Editing an antibody against a Rieske domain protein

An arginine flanked by two histidines sits in a loop of our target, a Rieske domain-containing protein from the Bacteroidota/Chlorobiota group. The binder was an antibody Fv modelled over that loop. None of these antibodies was made or assayed, so every structure and every effect on binding is a prediction.

The target sequence: MSDFFHFPKKKINGTEYWEILDRDKLSEKKGVRVVLGDDFEYQIAVFLVNGKTYAVSNICPHRHQEKIFEGFIRENDKVMCPLHGWTYFLATGENTNPNQGVGSIQTFNLIELEGKIYLEKPEIKIPKWRNI

The starting antibody: VH: DVQLQESGPSLVKPSQTLSLTCSVTGDSISREEWSWIRKFPGNRLEYMGYVDMDGNAEYNPSLKSRISITRDTSKNQYYLDLNSVTTEDTATYYCANDLLAYWGQGTLVTVSA VL: DIVLTQSPATLSVTPGNSVSLSCRASQSVGQHLHWYQQKSHESPRLLIKYVSTRISGIPSRFRGRGRGTRFRLSINSVETEDFGMYFCQQSGETIDTFGGGTKLEIK

Computed backbone of the complex, before any changes:
């Protein structure tokens, strides 16, 4: 079972990182979808907001649609899914209204080195309602 | 483990309201989206609609004028109400989670005078 | 509504032979196409999610492929427990719909 594609790797302070994207592919507040493997769940959305990069799962918990990369950046700290308007903090993945029962979206660590974006080796967590 | 169980009458008269309950164990219904599906004689499946994590529902357009899907998170149950039934509503009714991975066992409802 | 058209309606096969079931969508559903098996007096059983991902415990003889509007479920070396109804289902941006089913029966 090979779940992830093979990416160029770099080890930094004992932590493995994957080269996933050229920095020049990022534009302010415009998401980029990065497919990490063959499983439908293995995709992330990468955003550049005020010079900082963020990575979140591309799968919205609501209806399981792969549209977060097309989302709208709100208040420089949140992404709103374009289909039903569910909104998540980029830094934490928390839903802006967690009392409505919508789960959080997974976040991932990025670093930028020498014009490239590196993703810390991910562990993709499939929420219980999508684990089949 | 998530388990779903349908309950309600097996016989309903024409023009009445068909009301079913789905009881969910093993997870809180407030954290998922929950569906109703029916299977007609002749093996045709029809997706009827769902209730979402906010308690809002969306319905198959063919049923929209007479269907209601609601929930009670304190009882961990969600419900189907189908108004003004006819013999054409005779079917096996299933509850299921989002992605339709966990299904109840189904309950046959016959609409007959 | 997205209409899913399954063909053939009935497929007769001798155990040990391989079959392929077709599902065509009236408009693109992307990867939001799933396959179910239903045997008599049982609830539907999800076999394959998102076109090609087998559910845990589903034998490797079941394989899904396709994209957009055209999808197929293959069963290599059909076993006697495989006979029954097979449905495709879409879960795209619109309300879910099911195909009309293919009955897989012994020849």
């Amino acid at each position: 079972m090979s779940d992830f594609f093979h990416f160029p790797k770099k080890k930094i302070n004992g932590t493995e990182y994957w080269e996933i994207l050229d920095r020049d592919k990022l534009s302010e507040k415009k998401g980029v979808r990065v497919v990490l493997g063959d499983d439908f769940e293995y995709q992330i959305a990468v955003f550049l907001v005020n010079g900082k990069t963020y990575a979140v799962s591309n799968i919205c918990p609501h209806r399981h649609q792969e549209k977060i990369f097309e989302g709208f950046i709100r208040e420089n700290d949140k992404v709103m899914c374009p289909l039903h308007g569910w909104t998540y903090f980029l830094a934490t993945g928390e839903n802006t209204n967690p009392n409505q029962g919508v789960g959080s979206i997974q976040t991932f660590n990025l670093i930028e080195l020498e014009g490239k974006i590196y993703l810390e080796k991910p562990e993709i967590k499939i929420p219980k309602w999508r684990n089949i | 483990d998530v388990q779903l169980q349908e309950s309600g009458p097996s016989l309903v008269k024409p023009s009445q309201t068909l009301s079913l309950t789905c009881s969910v164990t093993g997870d809180s219904i407030s954290r998922e989206e929950w569906s109703w599906i029916r299977k007609f004689p002749g093996n045709r499946l029809e997706y009827m609609g769902y209730v979402d994590m906010d308690g809002n529902a969306e319905y198959n357009p063919s049923l929209k004028s007479r269907i209601s899907i609601t929930r009670d998170t304190s009882k961990n149950q969600y419900y189907l109400d189908l108004n003004s039934v006819t013999t054409e509503d005779t079917a096996t009714y299933y509850c299921a989670n989002d992605l339709l991975a966990y299904w109840g066992q189904g309950t046959l409802v016959t609409v007959s005078a | 509504d997205i209409v899913l058209t399954q063909s053939p309606a009935t497929l007769s096969v001798t155990p040990g032979n391989s079959v392929s079931l077709s599902c065509r969508a009236s408009q693109s559903v992307g990867q939001h196409l799933h396959w179910y098996q239903q045997k008599s007096h049982e609830s539907p059983r999800l076999l394959i999610k998102y076109v090609s991902t087998r559910i845990s415990g589903i034998p490797s003889r079941f394989r899904g492929r396709g994209r957009g509007t055209r999808f197929r479920l293959s069963i290599n070396s059909v076993e006697t427990e495989d006979f029954g109804m097979y449905f495709c289902q879409q879960s795209g941006e619109t309300i879910d719909t099911f195909g009309g089913g293919t009955k897989l029966e012994i020849k």

I will mark antibody residues HC or LC, for heavy or light chain, and number each chain sequentially rather than by an antibody scheme. At the start, that arginine, target Arg63, formed salt bridges with HC Glu33 and LC Asp96. Its neighbours, target His62 and His64, made hydrogen bonds to the heavy chain, while target Phe40, Trp129 and Ile132 offered nonpolar surfaces.

(1) LC Tyr50Asn, in CDR-L2, came out far behind the starting design in the prediction. The tyrosine had rested against target Phe40, and with asparagine the antibody could not be placed reliably. A small amide was probably a poor substitute for one ring lying against another.

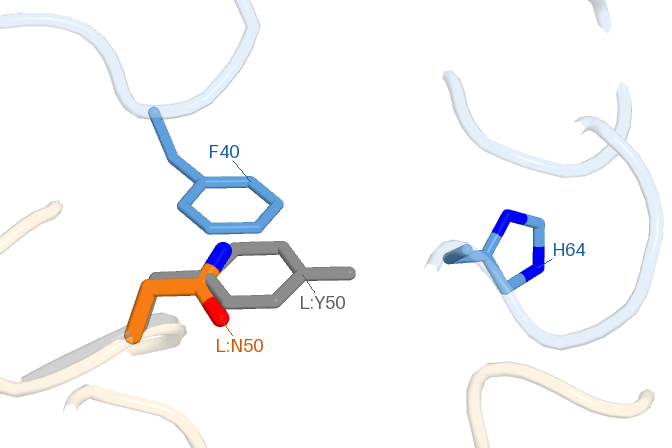
LC Tyr50Asn is laid onto the earlier design's pose near target Phe40 and His64, with the old side chain gray, the new one orange and target residues blue. Only one of the repeated predictions is pictured each time, with dashes for its possible hydrogen bonds; the discussion ignores those that don't recur across predictions.

(2) With HC Glu58Ser, in CDR-H2, the modelled interface deteriorated sharply. The glutamate had only grazed target His84, yet the variant had no dependable pose. So slight a contact does not explain the loss.

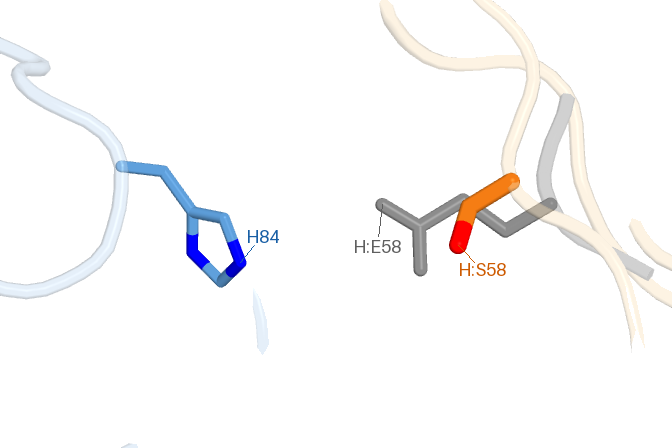
HC Glu58Ser is shown beside target His84.

(3) HC Asp98Thr, in CDR-H3, was predicted to be severely damaging. The aspartate had lain against target His64 and hydrogen-bonded to it, whereas threonine left the docking uncertain. A branched, neutral side chain apparently could not replace the carboxylate.

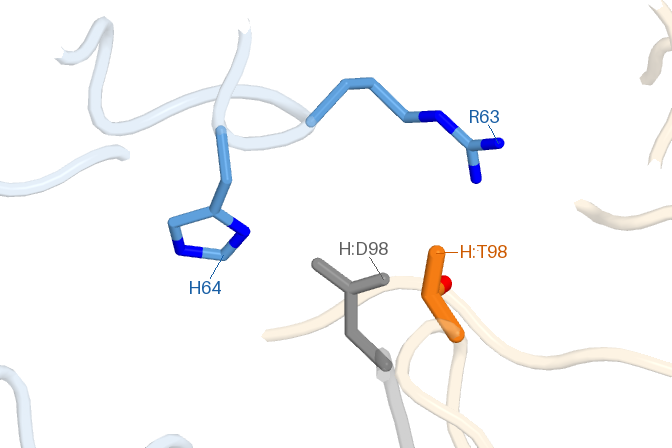
HC Asp98Thr appears with target Arg63 and His64.

(4) The pair HC Glu32Asp/LC Gln31Arg fell far behind in the prediction. The original residues, each in its chain's first CDR, had touched target Trp129 and Phe40 respectively. No convincing complex emerged, and we cannot separate the effect of the shorter acid from that of the added positive charge.

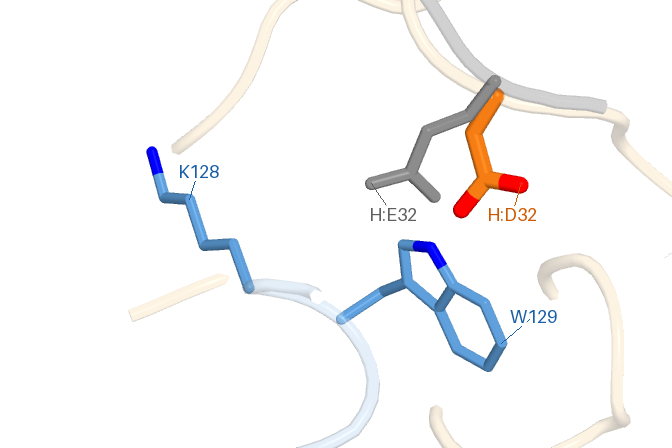
HC Glu32Asp is drawn with target Lys128 and Trp129.

(5) HC Asp54Ala, in CDR-H2, improved the modelled interface, and this variant became the current lead. Aspartate had contacted target Trp86 and Gln100. Alanine kept the tryptophan contact, and elsewhere HC Leu99 reached target Trp129. A methyl group may suit the indole ring better than a charge that is costly to shield from water.

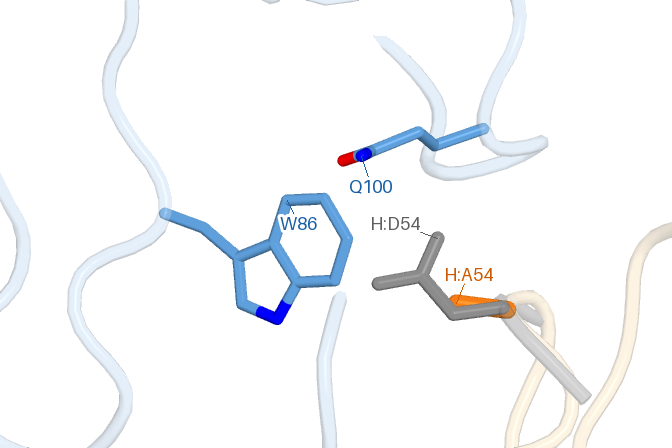
Target Trp86 and Gln100 accompany HC Asp54Ala.

(6) LC Tyr50Thr came out far behind the current lead in the prediction. In that lead, the tyrosine met both target Phe40 and Trp129, but threonine gave no trustworthy placement. Like asparagine, it presumably offered too little surface to span these aromatic residues.

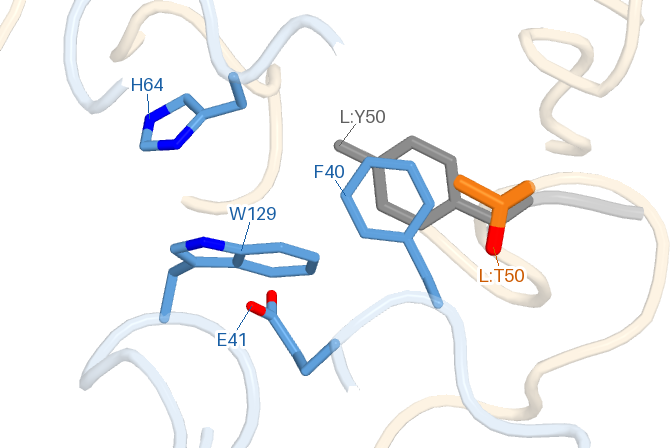
LC Tyr50Thr is shown among target Phe40, Glu41, His64 and Trp129.

(7) For HC Asp98Asn, the predicted damage was large. In the current lead, the aspartate formed a salt bridge with target Arg63. Asparagine instead hydrogen-bonded to target His64, and HC Met53 lost contact with target His62. Since the amide has nearly the same shape as the acid, charge seems the likely difference.

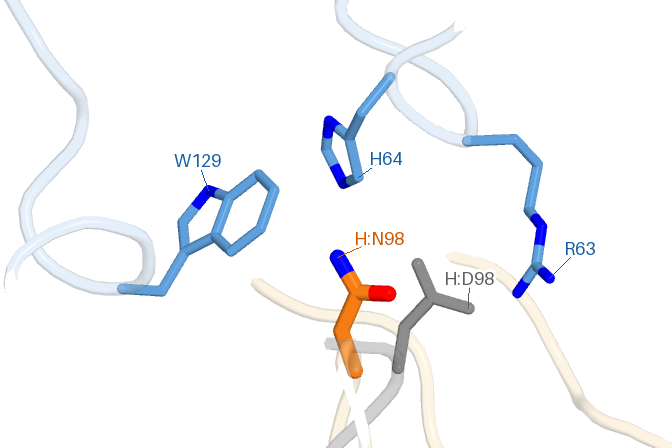
HC Asp98Asn is pictured with target Arg63, His64 and Trp129.

(8) LC Ser91Asp, in CDR-L3, was predicted to be tolerated, finishing about level with the current lead, and was not carried forward. Both residues hydrogen-bonded to target Gln65 through their backbone, which may explain why the side chain mattered little. LC His32 lost its contact with target Phe40 at no evident net cost.

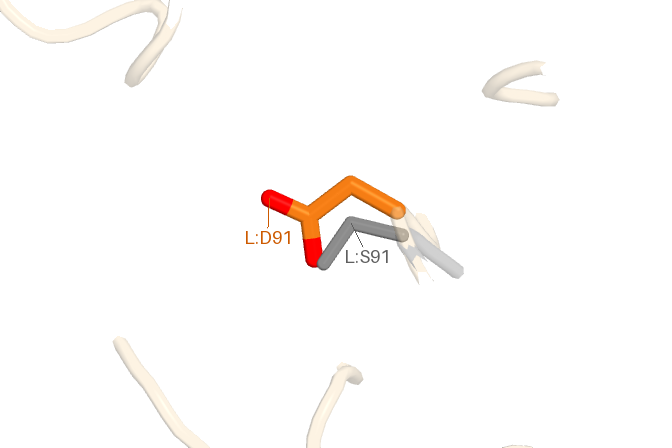
LC Ser91Asp is shown with no target residue near enough to draw.

(9) The modelled interface deteriorated greatly with HC Asp52Ser, in CDR-H2. The aspartate had nestled against target His62 and hydrogen-bonded to it, while the serine variant found no reliable pose. Serine may have lacked the reach or the charge to hold that histidine.

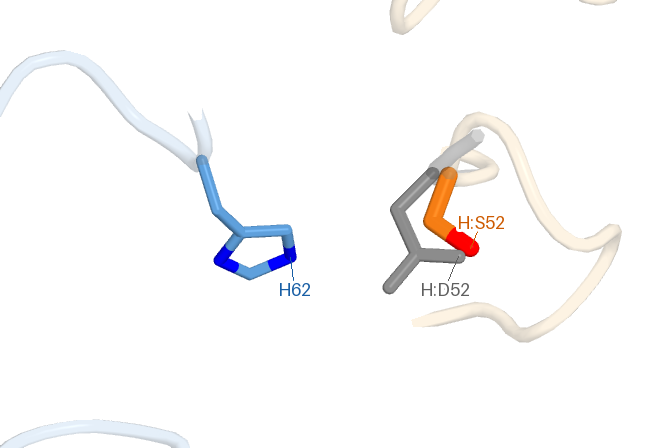
HC Asp52Ser is overlaid on the earlier design's pose beside target His62.

(10) HC Leu99Gln, in CDR-H3, came out ahead in the prediction and joined HC Ala54 in the current lead. Glutamine touched target His64 and Trp129, just as leucine had. Around it, HC Met53 traded target His62 for Trp86, HC Ala101 traded target Ile132 for Trp129, and HC Glu33 stopped packing against target Arg63. An amide may suit the partly polar histidine surface, though these mixed shifts give no clear explanation.

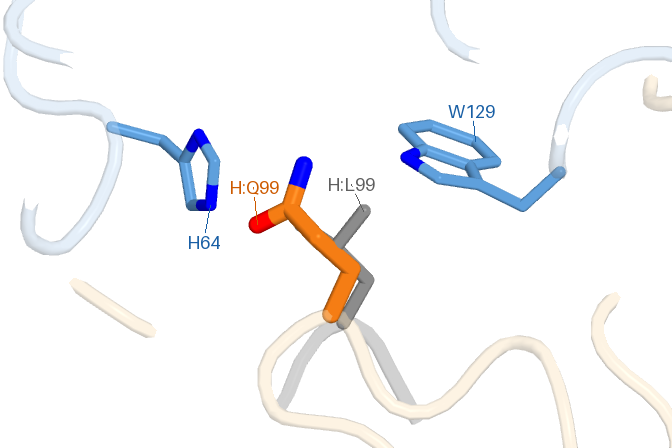
HC Leu99Gln appears alongside target His64 and Trp129.

(11) LC Ile55Val, in CDR-L2, was predicted to be strongly damaging. Isoleucine had bridged target Trp129 and Ile132, but valine, one carbon smaller, reached only Ile132. Among other shifts, LC Tyr50 also left the tryptophan, and LC Ser56 lost a backbone hydrogen bond with target Arg130. That one carbon may have helped seat the target's C-terminal segment.

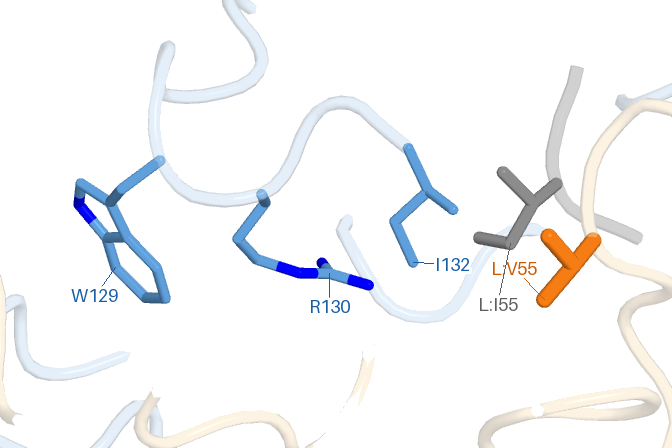
LC Ile55Val is drawn with target Trp129, Arg130 and Ile132.

(12) With HC Met53Gln/HC Tyr102Val, the modelled interface improved greatly, and both edits entered the current lead. In CDR-H2, methionine had met target Trp86 and Gly103, whereas glutamine lay along target Gly101 and Val102. In CDR-H3, tyrosine had covered target Trp129 and Ile132, and valine kept only the latter. HC Glu32 and HC Glu33 gained salt bridges to target Lys128 and Arg63 respectively, although HC Gln99 left target Trp129 and LC Ser56 lost its bond to target Arg130. Better charge pairing may have outweighed those losses, but neither edit can take the credit alone.

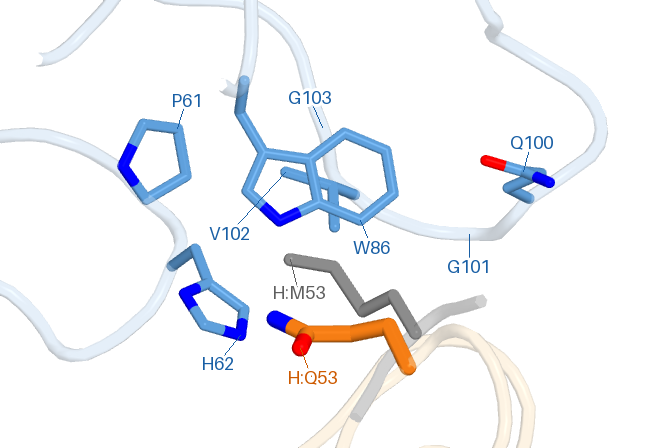
HC Met53Gln is shown amid target residues including His62, Trp86, Gly101, Val102 and Gly103.

(13) HC Asp98Ala landed far behind in the prediction. The aspartate's hydrogen bond and packing with target His64 disappeared, and alanine merely brushed target Arg63. HC Gln99 also slipped from target His64 to Trp129, and the salt bridge from HC Glu32 to target Lys128 broke. New light-chain contacts apparently could not make up for this.

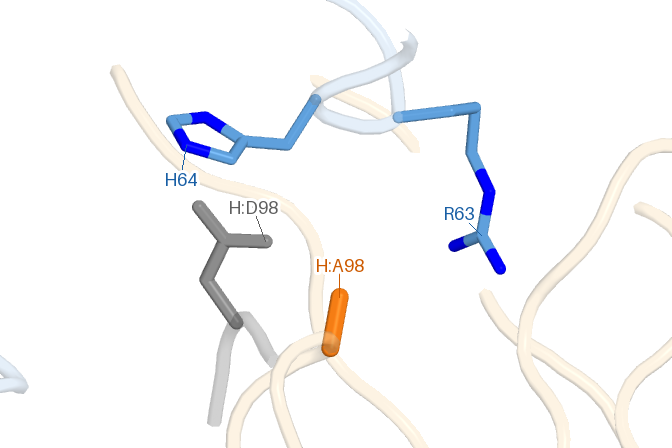
Target Arg63 and His64 are drawn around HC Asp98Ala.

(14) HC Glu33Pro, in CDR-H1, made the modelled interface deteriorate steeply. Glutamate had held target Arg63 by a salt bridge, a hydrogen bond to its backbone and close packing. Proline, which has no polar side chain, kept only the packing. HC Asp98 picked up a salt bridge to that arginine but no longer lay against target His64, and HC Glu32 lost its bridge to target Lys128.

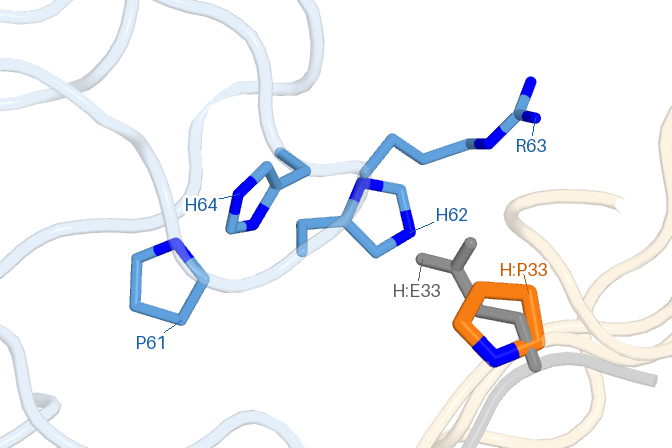
HC Glu33Pro is seen with target Pro61, His62, Arg63 and His64.

(15) HC Asp98Tyr was predicted to be highly damaging. The ring still leaned on target His64, but the hydrogen bond was gone, and contacts gained with target Trp129 and Gln65 elsewhere did not compensate. Threonine, asparagine, alanine and tyrosine differ widely, so their shared lack of negative charge is the simplest explanation.

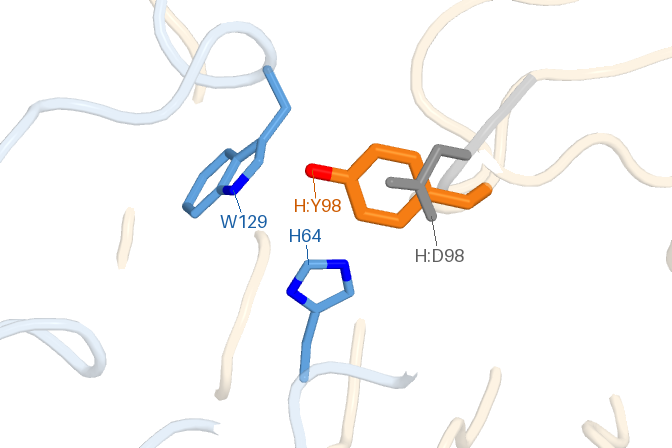
HC Asp98Tyr is pictured beside target His64 and Trp129.

(16) The prediction put HC Gln99Thr far behind the current lead. Glutamine had rested on target His64, while threonine touched target Trp129 instead. HC Asp98 also lost its packing against the histidine, and HC Val102 left target Ile132. Leucine and glutamine had both reached the histidine, suggesting that threonine was too short or branched too near the backbone.

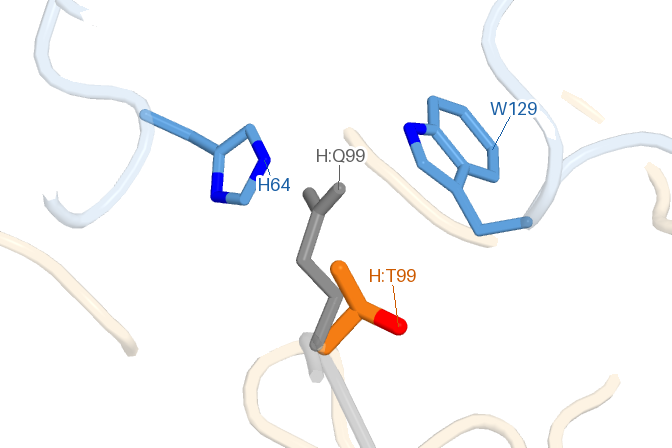
HC Gln99Thr is shown with target His64 and Trp129.

The best design overall was variant 12, which came out far ahead of the start in the prediction and had a confidently modelled interface. It carried HC Met53Gln/Asp54Ala/Leu99Gln/Tyr102Val and an unchanged light chain.

Its sequence: VH: DVQLQESGPSLVKPSQTLSLTCSVTGDSISREEWSWIRKFPGNRLEYMGYVDQAGNAEYNPSLKSRISITRDTSKNQYYLDLNSVTTEDTATYYCANDQLAVWGQGTLVTVSA VL: DIVLTQSPATLSVTPGNSVSLSCRASQSVGQHLHWYQQKSHESPRLLIKYVSTRISGIPSRFRGRGRGTRFRLSINSVETEDFGMYFCQQSGETIDTFGGGTKLEIK

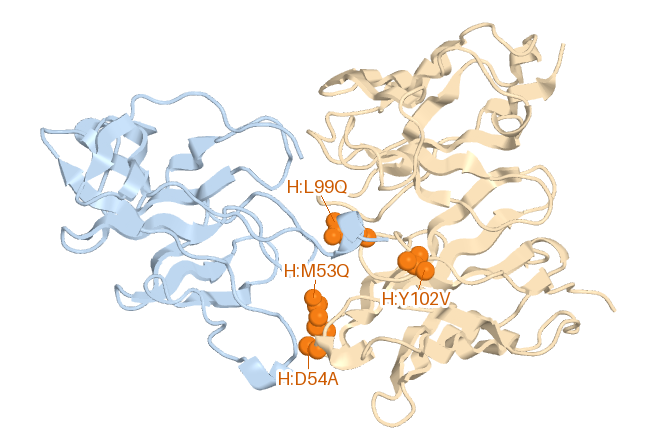
The whole final complex shows the target in pale blue and the antibody in pale orange, with side chains that differ from the start as orange spheres.

So what does this target want? The predictions favored acids facing its His62, Arg63 and His64, supplied respectively by HC Asp52, HC Glu33 and HC Asp98. In the final model, further salt bridges joined LC Asp96 to target Arg63, LC Glu93 to target Lys67, and HC Asp27 and HC Glu32 to target Lys128, though none of these acids was edited alone. Over target Phe40, Trp129 and Ile132, the predictions favored ample nonpolar surface, with an aromatic ring at LC 50 and isoleucine's full reach at LC 55.

They also favored a small, uncharged residue at HC 54 beside target Trp86, a long amide at HC 99 beside target His64, and glutamine at HC 53 together with valine at HC 102. LC 91, which bonded through its backbone, accepted either serine or aspartate. The changes to avoid, according to these models, were neutralizing the central acids, shortening LC 50, LC 55 or HC 99, and replacing HC Glu58 with serine, however slight its contact looked.